The binder covers a patch of bacterial 6-carboxy-5,6,7,8-tetrahydropterin synthase where strand residues, including a glycine flanked by histidines, meet loops and short helical stretches. The loops contribute methionine, histidine, lysine and leucine, so the surface offers both nonpolar packing and polar partners.

Target sequence: MEIYKDFSFDSAHFLPHVPEGHKCKNMHGHTYRLRVFVKGERHPHLGWIMDFKELKDIINPLIDQLDHKLINDIKGLENPTAENITVWIWDNIKPLLSNLSKIELYETPTTGVIYNGE

The starting design is a helical minibinder of 80 residues: SERERERRAVQRMLDVLLRIVREGDSEEDRQALTDMMVRNGVSRENAEELTDLLVEIFSDNDYPDAEGFAIFRALFLRYK

Co-folded model of the target and the binder:
Amino acid sequence: MEIYKDFSFDSAHFLPHVPEGHKCKNMHGHTYRLRVFVKGERHPHLGWIMDFKELKDIINPLIDQLDHKLINDIKGLENPTAENITVWIWDNIKPLLSNLSKIELYETPTTGVIYNGE
Amino acid sequence: SERERERRAVQRMLDVLLRIVREGDSEEDRQALTDMMVRNGVSRENAEELTDLLVEIFSDNDYPDAEGFAIFRALFLRYK
């Protein structure tokens, strides 16, 4: 059984390694949406996999590092493709959340990355 | 709230930037934008640099409103 919580952040970025004349070479802004999945069994007494407030409190500090920022300034995100941002988010969450099973990062309402650590 | 005051301040500065880009690049408007940045906690040196950078970026691209706001806010906070 999986549970999830959604988060959002607004950020700017540019892609330094795309060819000259590619629109992503220029500065862009996005409202990103992040879905964080936790997999587990229901607690036999409490009935939940985990408290959604606990999940929020684990993830919100990472959201604060991304929100209102130029993503290129973040160490490890100098080339901030949606894929690279997704892997960076996973690598920062997984040590804090052993039951993390999947994340989804949407750069637009219709485009996104799905990642499960593999 | 502080986030709401910040959003309104950023919007006012963005409106001045868009006037510079769309209606004519004047030293008076550049100075007004720079002074607004300083009043909002940016050093004068950083505010002058940021004004020049934003005019260059926004002169090269016609951003949708939400994208332009996200870019402006990210760069403003970076220089603050």
């Amino acid at each position: 059984m999986e549970i999830y919580k959604d988060f959002s952040f607004d950020s700017a970025h540019f892609l330094p390694h795309v060819p000259e004349g590619h629109k992503c070479k220029n500065m862009h802004g996005h409202t990103y949406r992040l879905r964080v999945f936790v997999k587990g069994e229901r607690h036999p007494h409490l009935g939940w996999i985990m408290d959604f407030k606990e999940l929020k409190d684990i993830i919100n500090p990472l959201i604060d590092q991304l929100d209102h920022k130029l993503i290129n300034d973040i160490k490890g995100l100098e080339n901030p493709t949606a894929e690279n941002i997704t892997v960076w988010i996973w690598d920062n969450i997984k040590p804090l959340l052993s039951n993390l099973s999947k994340i989804e990062l949407y750069e637009t309402p219709t485009t996104g990355v799905i990642y499960n650590g593999e | 709230s502080e986030r709401e005051r910040e959003r309104r301040a950023v919007q006012r500065m963005l409106d001045v930037l868009l006037r510079i880009v769309r209606e004519g690049d004047s030293e008076e408007d550049r100075q007004a934008l720079t002074d607004m940045m300083v009043r909002n906690g940016v050093s004068r040196e950083n505010a002058e640099e940021l004004t020049d950078l934003l005019v260059e970026i926004f002169s090269d691209n016609d951003y949708p409103d939400a994208e332009g706001f996200a870019i402006f806010r990210a760069l403003f906070l970076r220089y603050k």

All structures here are computed, and every statement about binding is a prediction drawn from a modelled interface, not a measurement. Each design is compared with the parent, meaning the best design up to that point. Target residues are always marked as such, and all others belong to the binder.

The first design combines Tyr63Asp, in the loop before helix 4, with Ile71Val, within that helix. Tyr63 lies against target Met27 and hydrogen-bonds to its backbone, while Ile71 contacts target Met27 and His28. Predicted binding is weaker. The complex cannot be modelled reliably; thinner nonpolar cover over the methionine is a plausible cause, but the two effects cannot be separated.

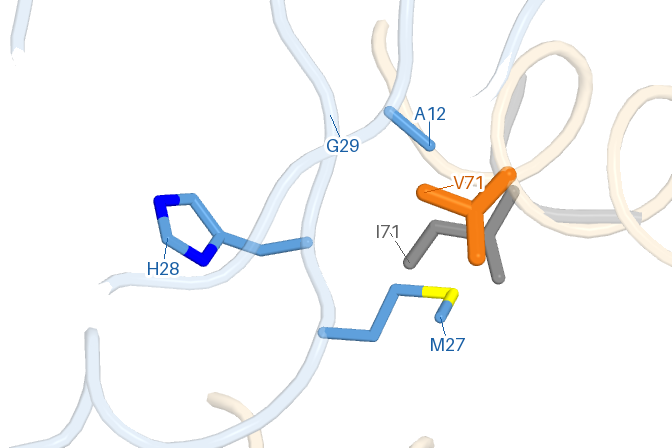
Ile71Val near target Met27 and His28, with the old side chain in gray, the new one in orange and target residues in blue. These views use one predicted model apiece and draw its polar contacts as dashes; the text counts only contacts that most of the models share.

Ile71His is next paired with Arg78Asn, replacing the same isoleucine and a helix 4 arginine that rests on target Leu70 and forms a salt bridge with target Asp73. The pair is predicted to be deleterious. No dependable arrangement emerges, though histidine is more polar than isoleucine and the short, neutral asparagine cannot keep a salt bridge.

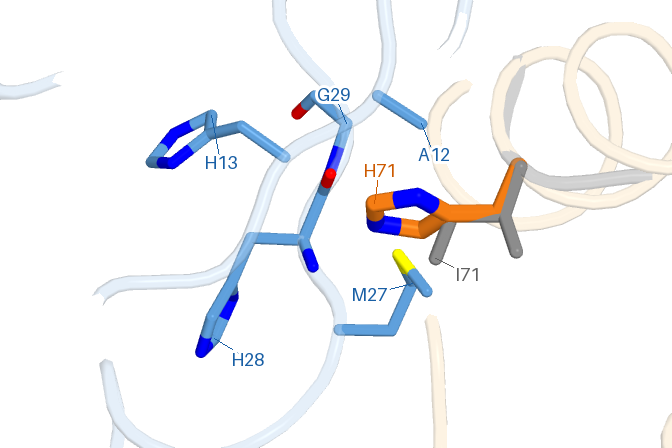
Ile71His, with the variant overlaid on the parent's pose, near target Met27, His28 and Gly29.

Ala66Lys lengthens a helix 4 residue that has no persistent contact with the target. The result is a predicted loss. The binder's placement becomes uncertain, and the contacts offer no explanation.

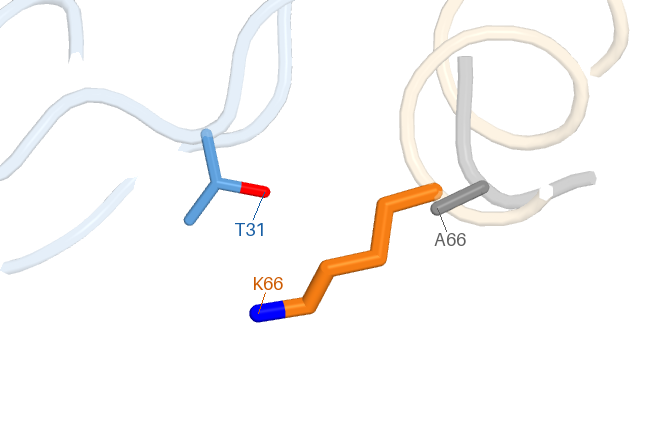
Ala66Lys beside target Thr31.

Gln11Arg and Leu77Asn change a helix 1 glutamine without lasting target contacts and a helix 4 leucine that leans on target His68. The modelled interaction gets stronger, and this design becomes the parent. Arg11 finds no steady partner, whereas Asn77 hydrogen-bonds to the backbone of target His68, which suggests that the amide is the useful change. Packing also shifts, with Ile71 reaching target Gly29 and Tyr63 easing off target Met27.

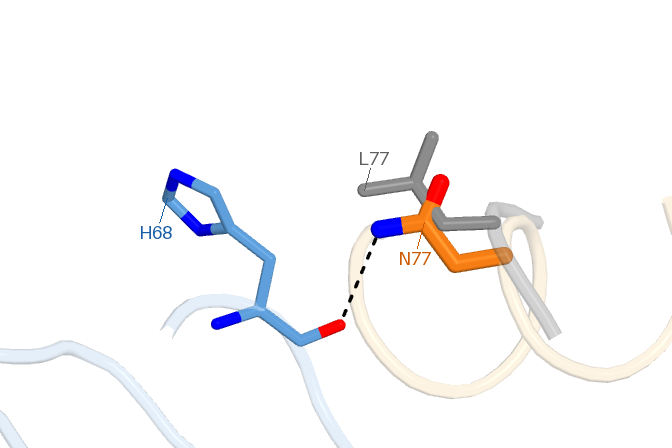
Leu77Asn beside target His68.

Arg78Lys keeps the positive charge of the residue that spans target Leu70 and Asp73. It is predicted to be neutral, and the parent retains arginine. Lysine preserves the salt bridge with target Asp73 but not the packing, so charge may matter more here than shape.

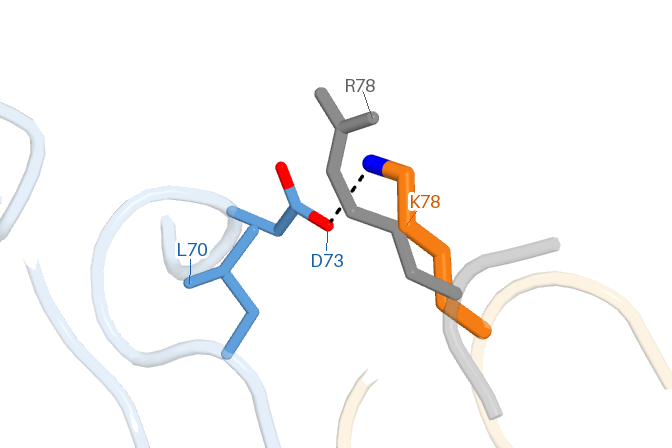
Arg78Lys with target Leu70 and Asp73.

Ala74Gln and Asn77Ile alter successive turns of helix 4, where Ala74 sits against target Ala12 and Lys69 and Asn77 bonds to the backbone of target His68. A large predicted loss follows, with no trustworthy model of the complex. Glutamine may be too long for the alanine's space, and the isoleucine side chain cannot form a hydrogen bond; either could contribute.

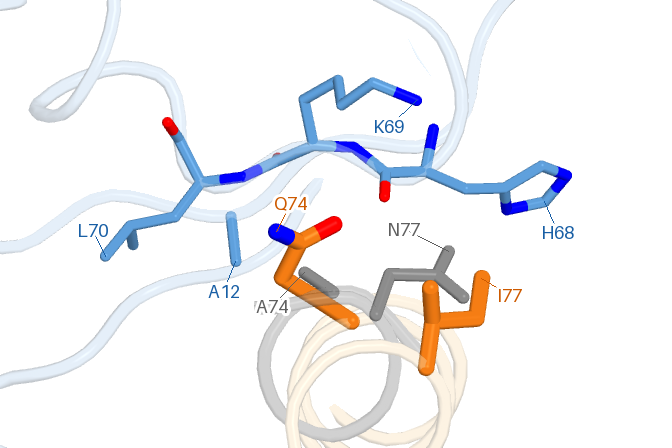
Ala74Gln and Asn77Ile among target Ala12, His68, Lys69 and Leu70.

Ala70Ile enlarges a helix 4 residue whose only contact is target Gly29. It is predicted to boost binding greatly and is carried forward. Ile70 spreads across target Asp10, Ser11, Gly29 and His30, while Asn61 regains contact with target Asn26 and Tyr63 settles back onto target Met27. Glycine has no side chain, so it probably leaves a hollow in the strand surface that isoleucine fills better than alanine.

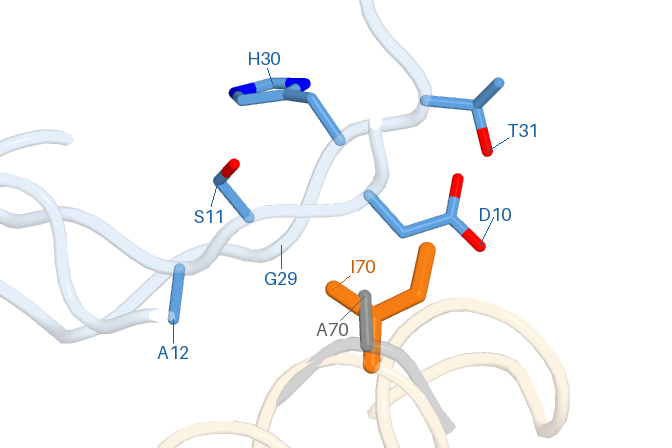
Ala70Ile with target Asp10, Ser11, Gly29 and His30.

Tyr63Val and Arg78Tyr replace the loop tyrosine on target Met27 and the arginine paired with target Asp73. Together they are predicted to diminish binding. Val63 makes no lasting contact, and Tyr78 lies on target Leu70 and Asp73 without a salt bridge. New packing of helix 3 against target Lys23 and Cys24 apparently fails to offset these losses and those at target Asn26 and Asp10.

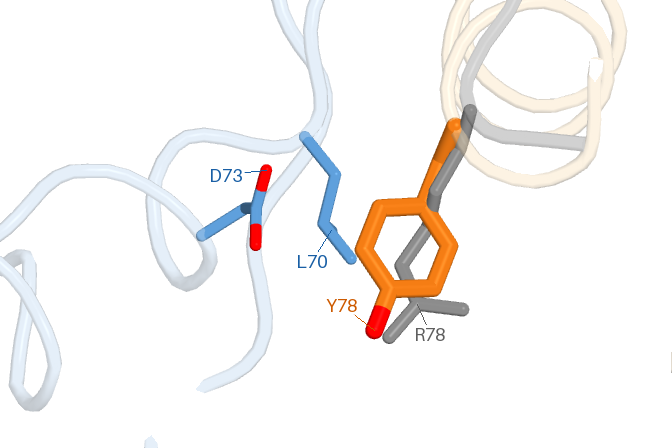
Arg78Tyr with target Leu70 and Asp73.

Asp60Ala removes a charge from a helix 3 position with no stable target partner. Predicted binding is essentially unchanged, and the replacement is not kept. Alanine also stays clear of the target, consistent with a minor role for this side chain.

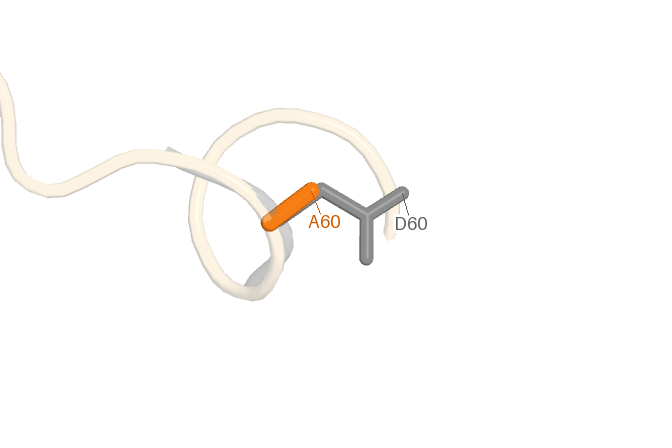
Asp60Ala, with no target residue near enough to draw.

Arg11Gln restores the starting residue in place of an arginine that does not engage the target. The reversal is predicted to be neutral, so Arg11 stays. Glutamine likewise makes no steady contact, which points to Leu77Asn as the source of the earlier joint gain.

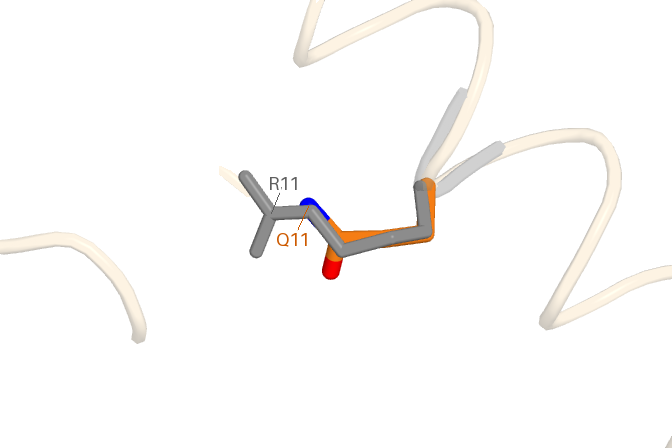
Arg11Gln, with no target residue within drawing range.

Ala74Thr puts a branched side chain where alanine meets target Lys69. The modelled interaction gets weaker. Thr74 touches more of the target, at Ala12, Lys69 and Leu70, yet Asn77 loses its backbone hydrogen bond. The extra bulk may prop the helix away from the target loop, a reading that also fits the design containing Gln74.

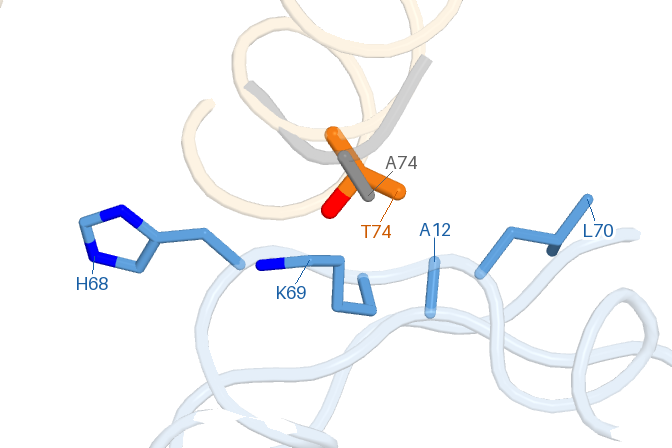
Ala74Thr among target Ala12, His68, Lys69 and Leu70.

Ala66Lys returns alongside Asn77Leu, changing an alanine without a regular partner and the asparagine bonded to target His68. There is no clear predicted change, and the parent stands. Lys66 hydrogen-bonds to target Thr31, Leu77 rests on target His68, and Asn61 moves from target Asn26 to the backbone of target Lys25. The new contacts may balance the lost bond, and the effect of Lys66, unfavorable alone in the starting design, seems to depend on its surroundings.

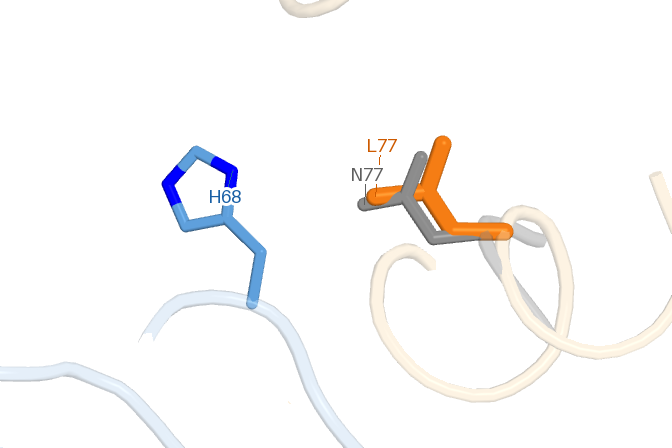
Asn77Leu beside target His68.

Ile71Leu moves the branch point of the side chain that covers target Met27 and His28. This is predicted to be deleterious. Leucine keeps the methionine contact but loses the histidine, suggesting that shape matters here even when size and nonpolar character are conserved.

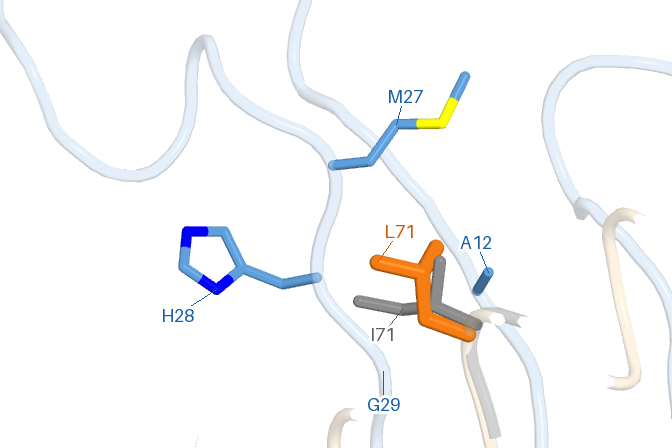
Ile71Leu with target Ala12, Met27, His28 and Gly29.

Arg3Asn shortens a helix 1 residue that forms a salt bridge with target Asp67 and a hydrogen bond with target His68. Predicted binding is stronger, making this the new parent. Asn3 only grazes target His68, and Arg73 loses its salt bridge with target Asp10. The contacts do not account for the gain.

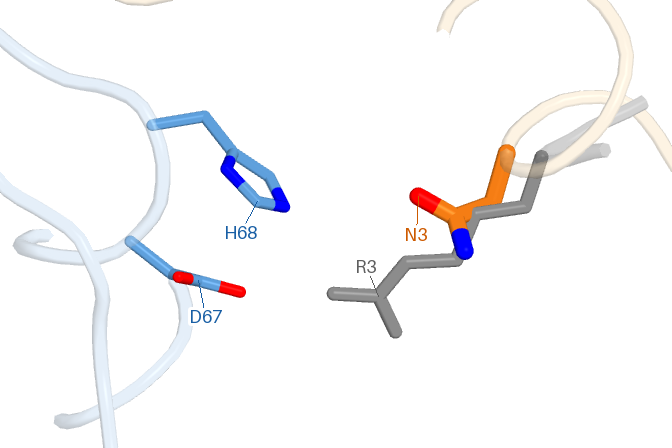
Arg3Asn near target Asp67 and His68.

Ile70Tyr introduces an aromatic ring where isoleucine covers target Asp10, Ser11, Gly29 and His30. Predicted binding is much weaker. Tyr70 gains a hydrogen bond to target Thr31 but gives up target Ser11, and Arg78 comes off target Leu70. The rigid ring is probably too large for a hollow that suits isoleucine, and may disturb the seating of the helix.

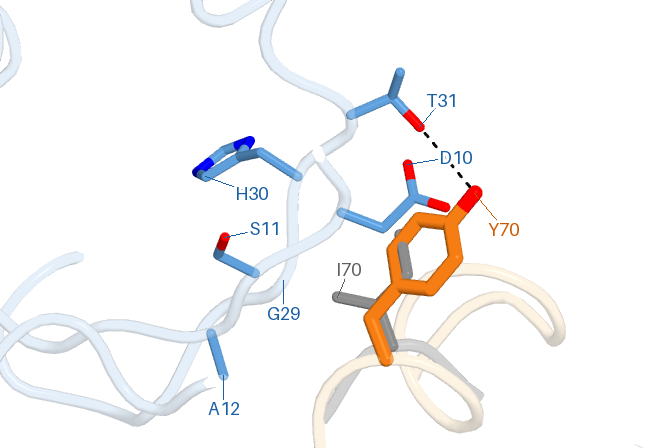
Ile70Tyr with target Asp10, Ser11, Gly29, His30 and Thr31.

Arg73Met replaces a helix 4 arginine that both lies against target His68 and hydrogen-bonds to it. The predicted loss is large. Methionine maintains the packing without the hydrogen bond, and Arg78 again parts from target Leu70. The charged, hydrogen-donating tip of arginine therefore appears to supply something that a long nonpolar chain cannot.

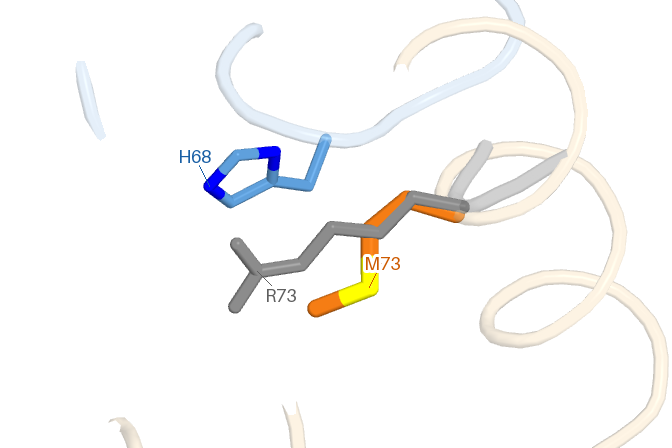
Arg73Met beside target His68.

Leu75Gly removes a helix 4 side chain that only brushes target Met27 and Leu70. It is predicted to diminish binding. Gly75 has no regular target contact, and the packing of Arg78 on target Leu70 disappears. Since glycine favors flexibility over helix formation, the cost may come from loosening the helix that presents most of the interface.

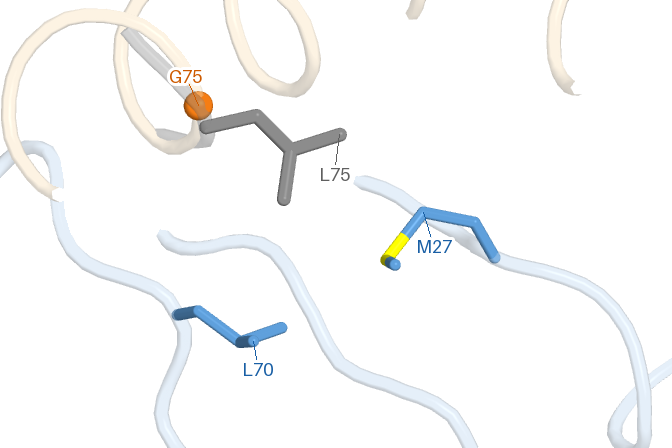
Leu75Gly near target Met27 and Leu70.

The best design overall carries Arg3Asn, Gln11Arg, Ala70Ile and Leu77Asn. Its interface is modelled with confidence, and its predicted binding is far stronger than that of the starting design.

Final sequence: SENERERRAVRRMLDVLLRIVREGDSEEDRQALTDMMVRNGVSRENAEELTDLLVEIFSDNDYPDAEGFIIFRALFNRYK

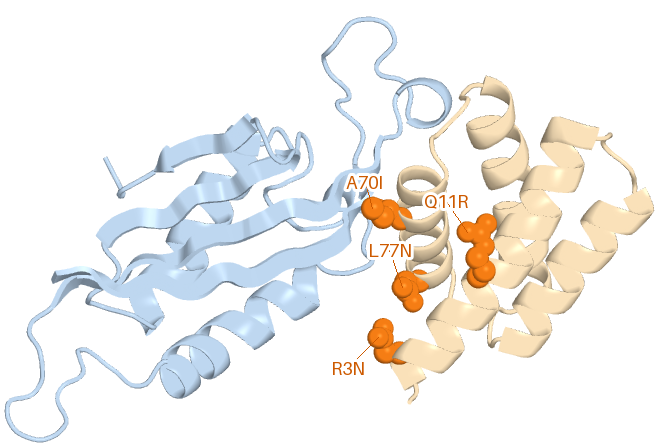
The whole final complex, with the target in pale blue, the binder in pale orange and side chains that differ from the start as orange spheres.

Against this target, the predictions favor a closely seated helix 4 with a nonpolar center of well-matched shape. Isoleucine at position 70 suits the surface around target Gly29 far better than alanine or tyrosine, isoleucine at 71 covers target Met27 and His28, and position 74 does best as a small alanine against target Lys69. Beside the helix, Tyr63 and Ile57 add cover over target Met27, and Glu56 and Ile57 meet target Cys24, although none of these is varied alone.

Around that center, the predictions favor specific polar partners: arginine at 73 for target His68, asparagine at 77 for the backbone of the same histidine, and arginine or lysine at 78 for target Asp73. Asparagine is preferred to arginine at position 3 for reasons that remain unclear, while positions 11 and 60 are indifferent to the replacements tried. The changes to avoid are a large ring at 70, altered branching at 71, a nonpolar residue at 73, added bulk at 74 and glycine at 75, even where the new side chain makes contacts of its own.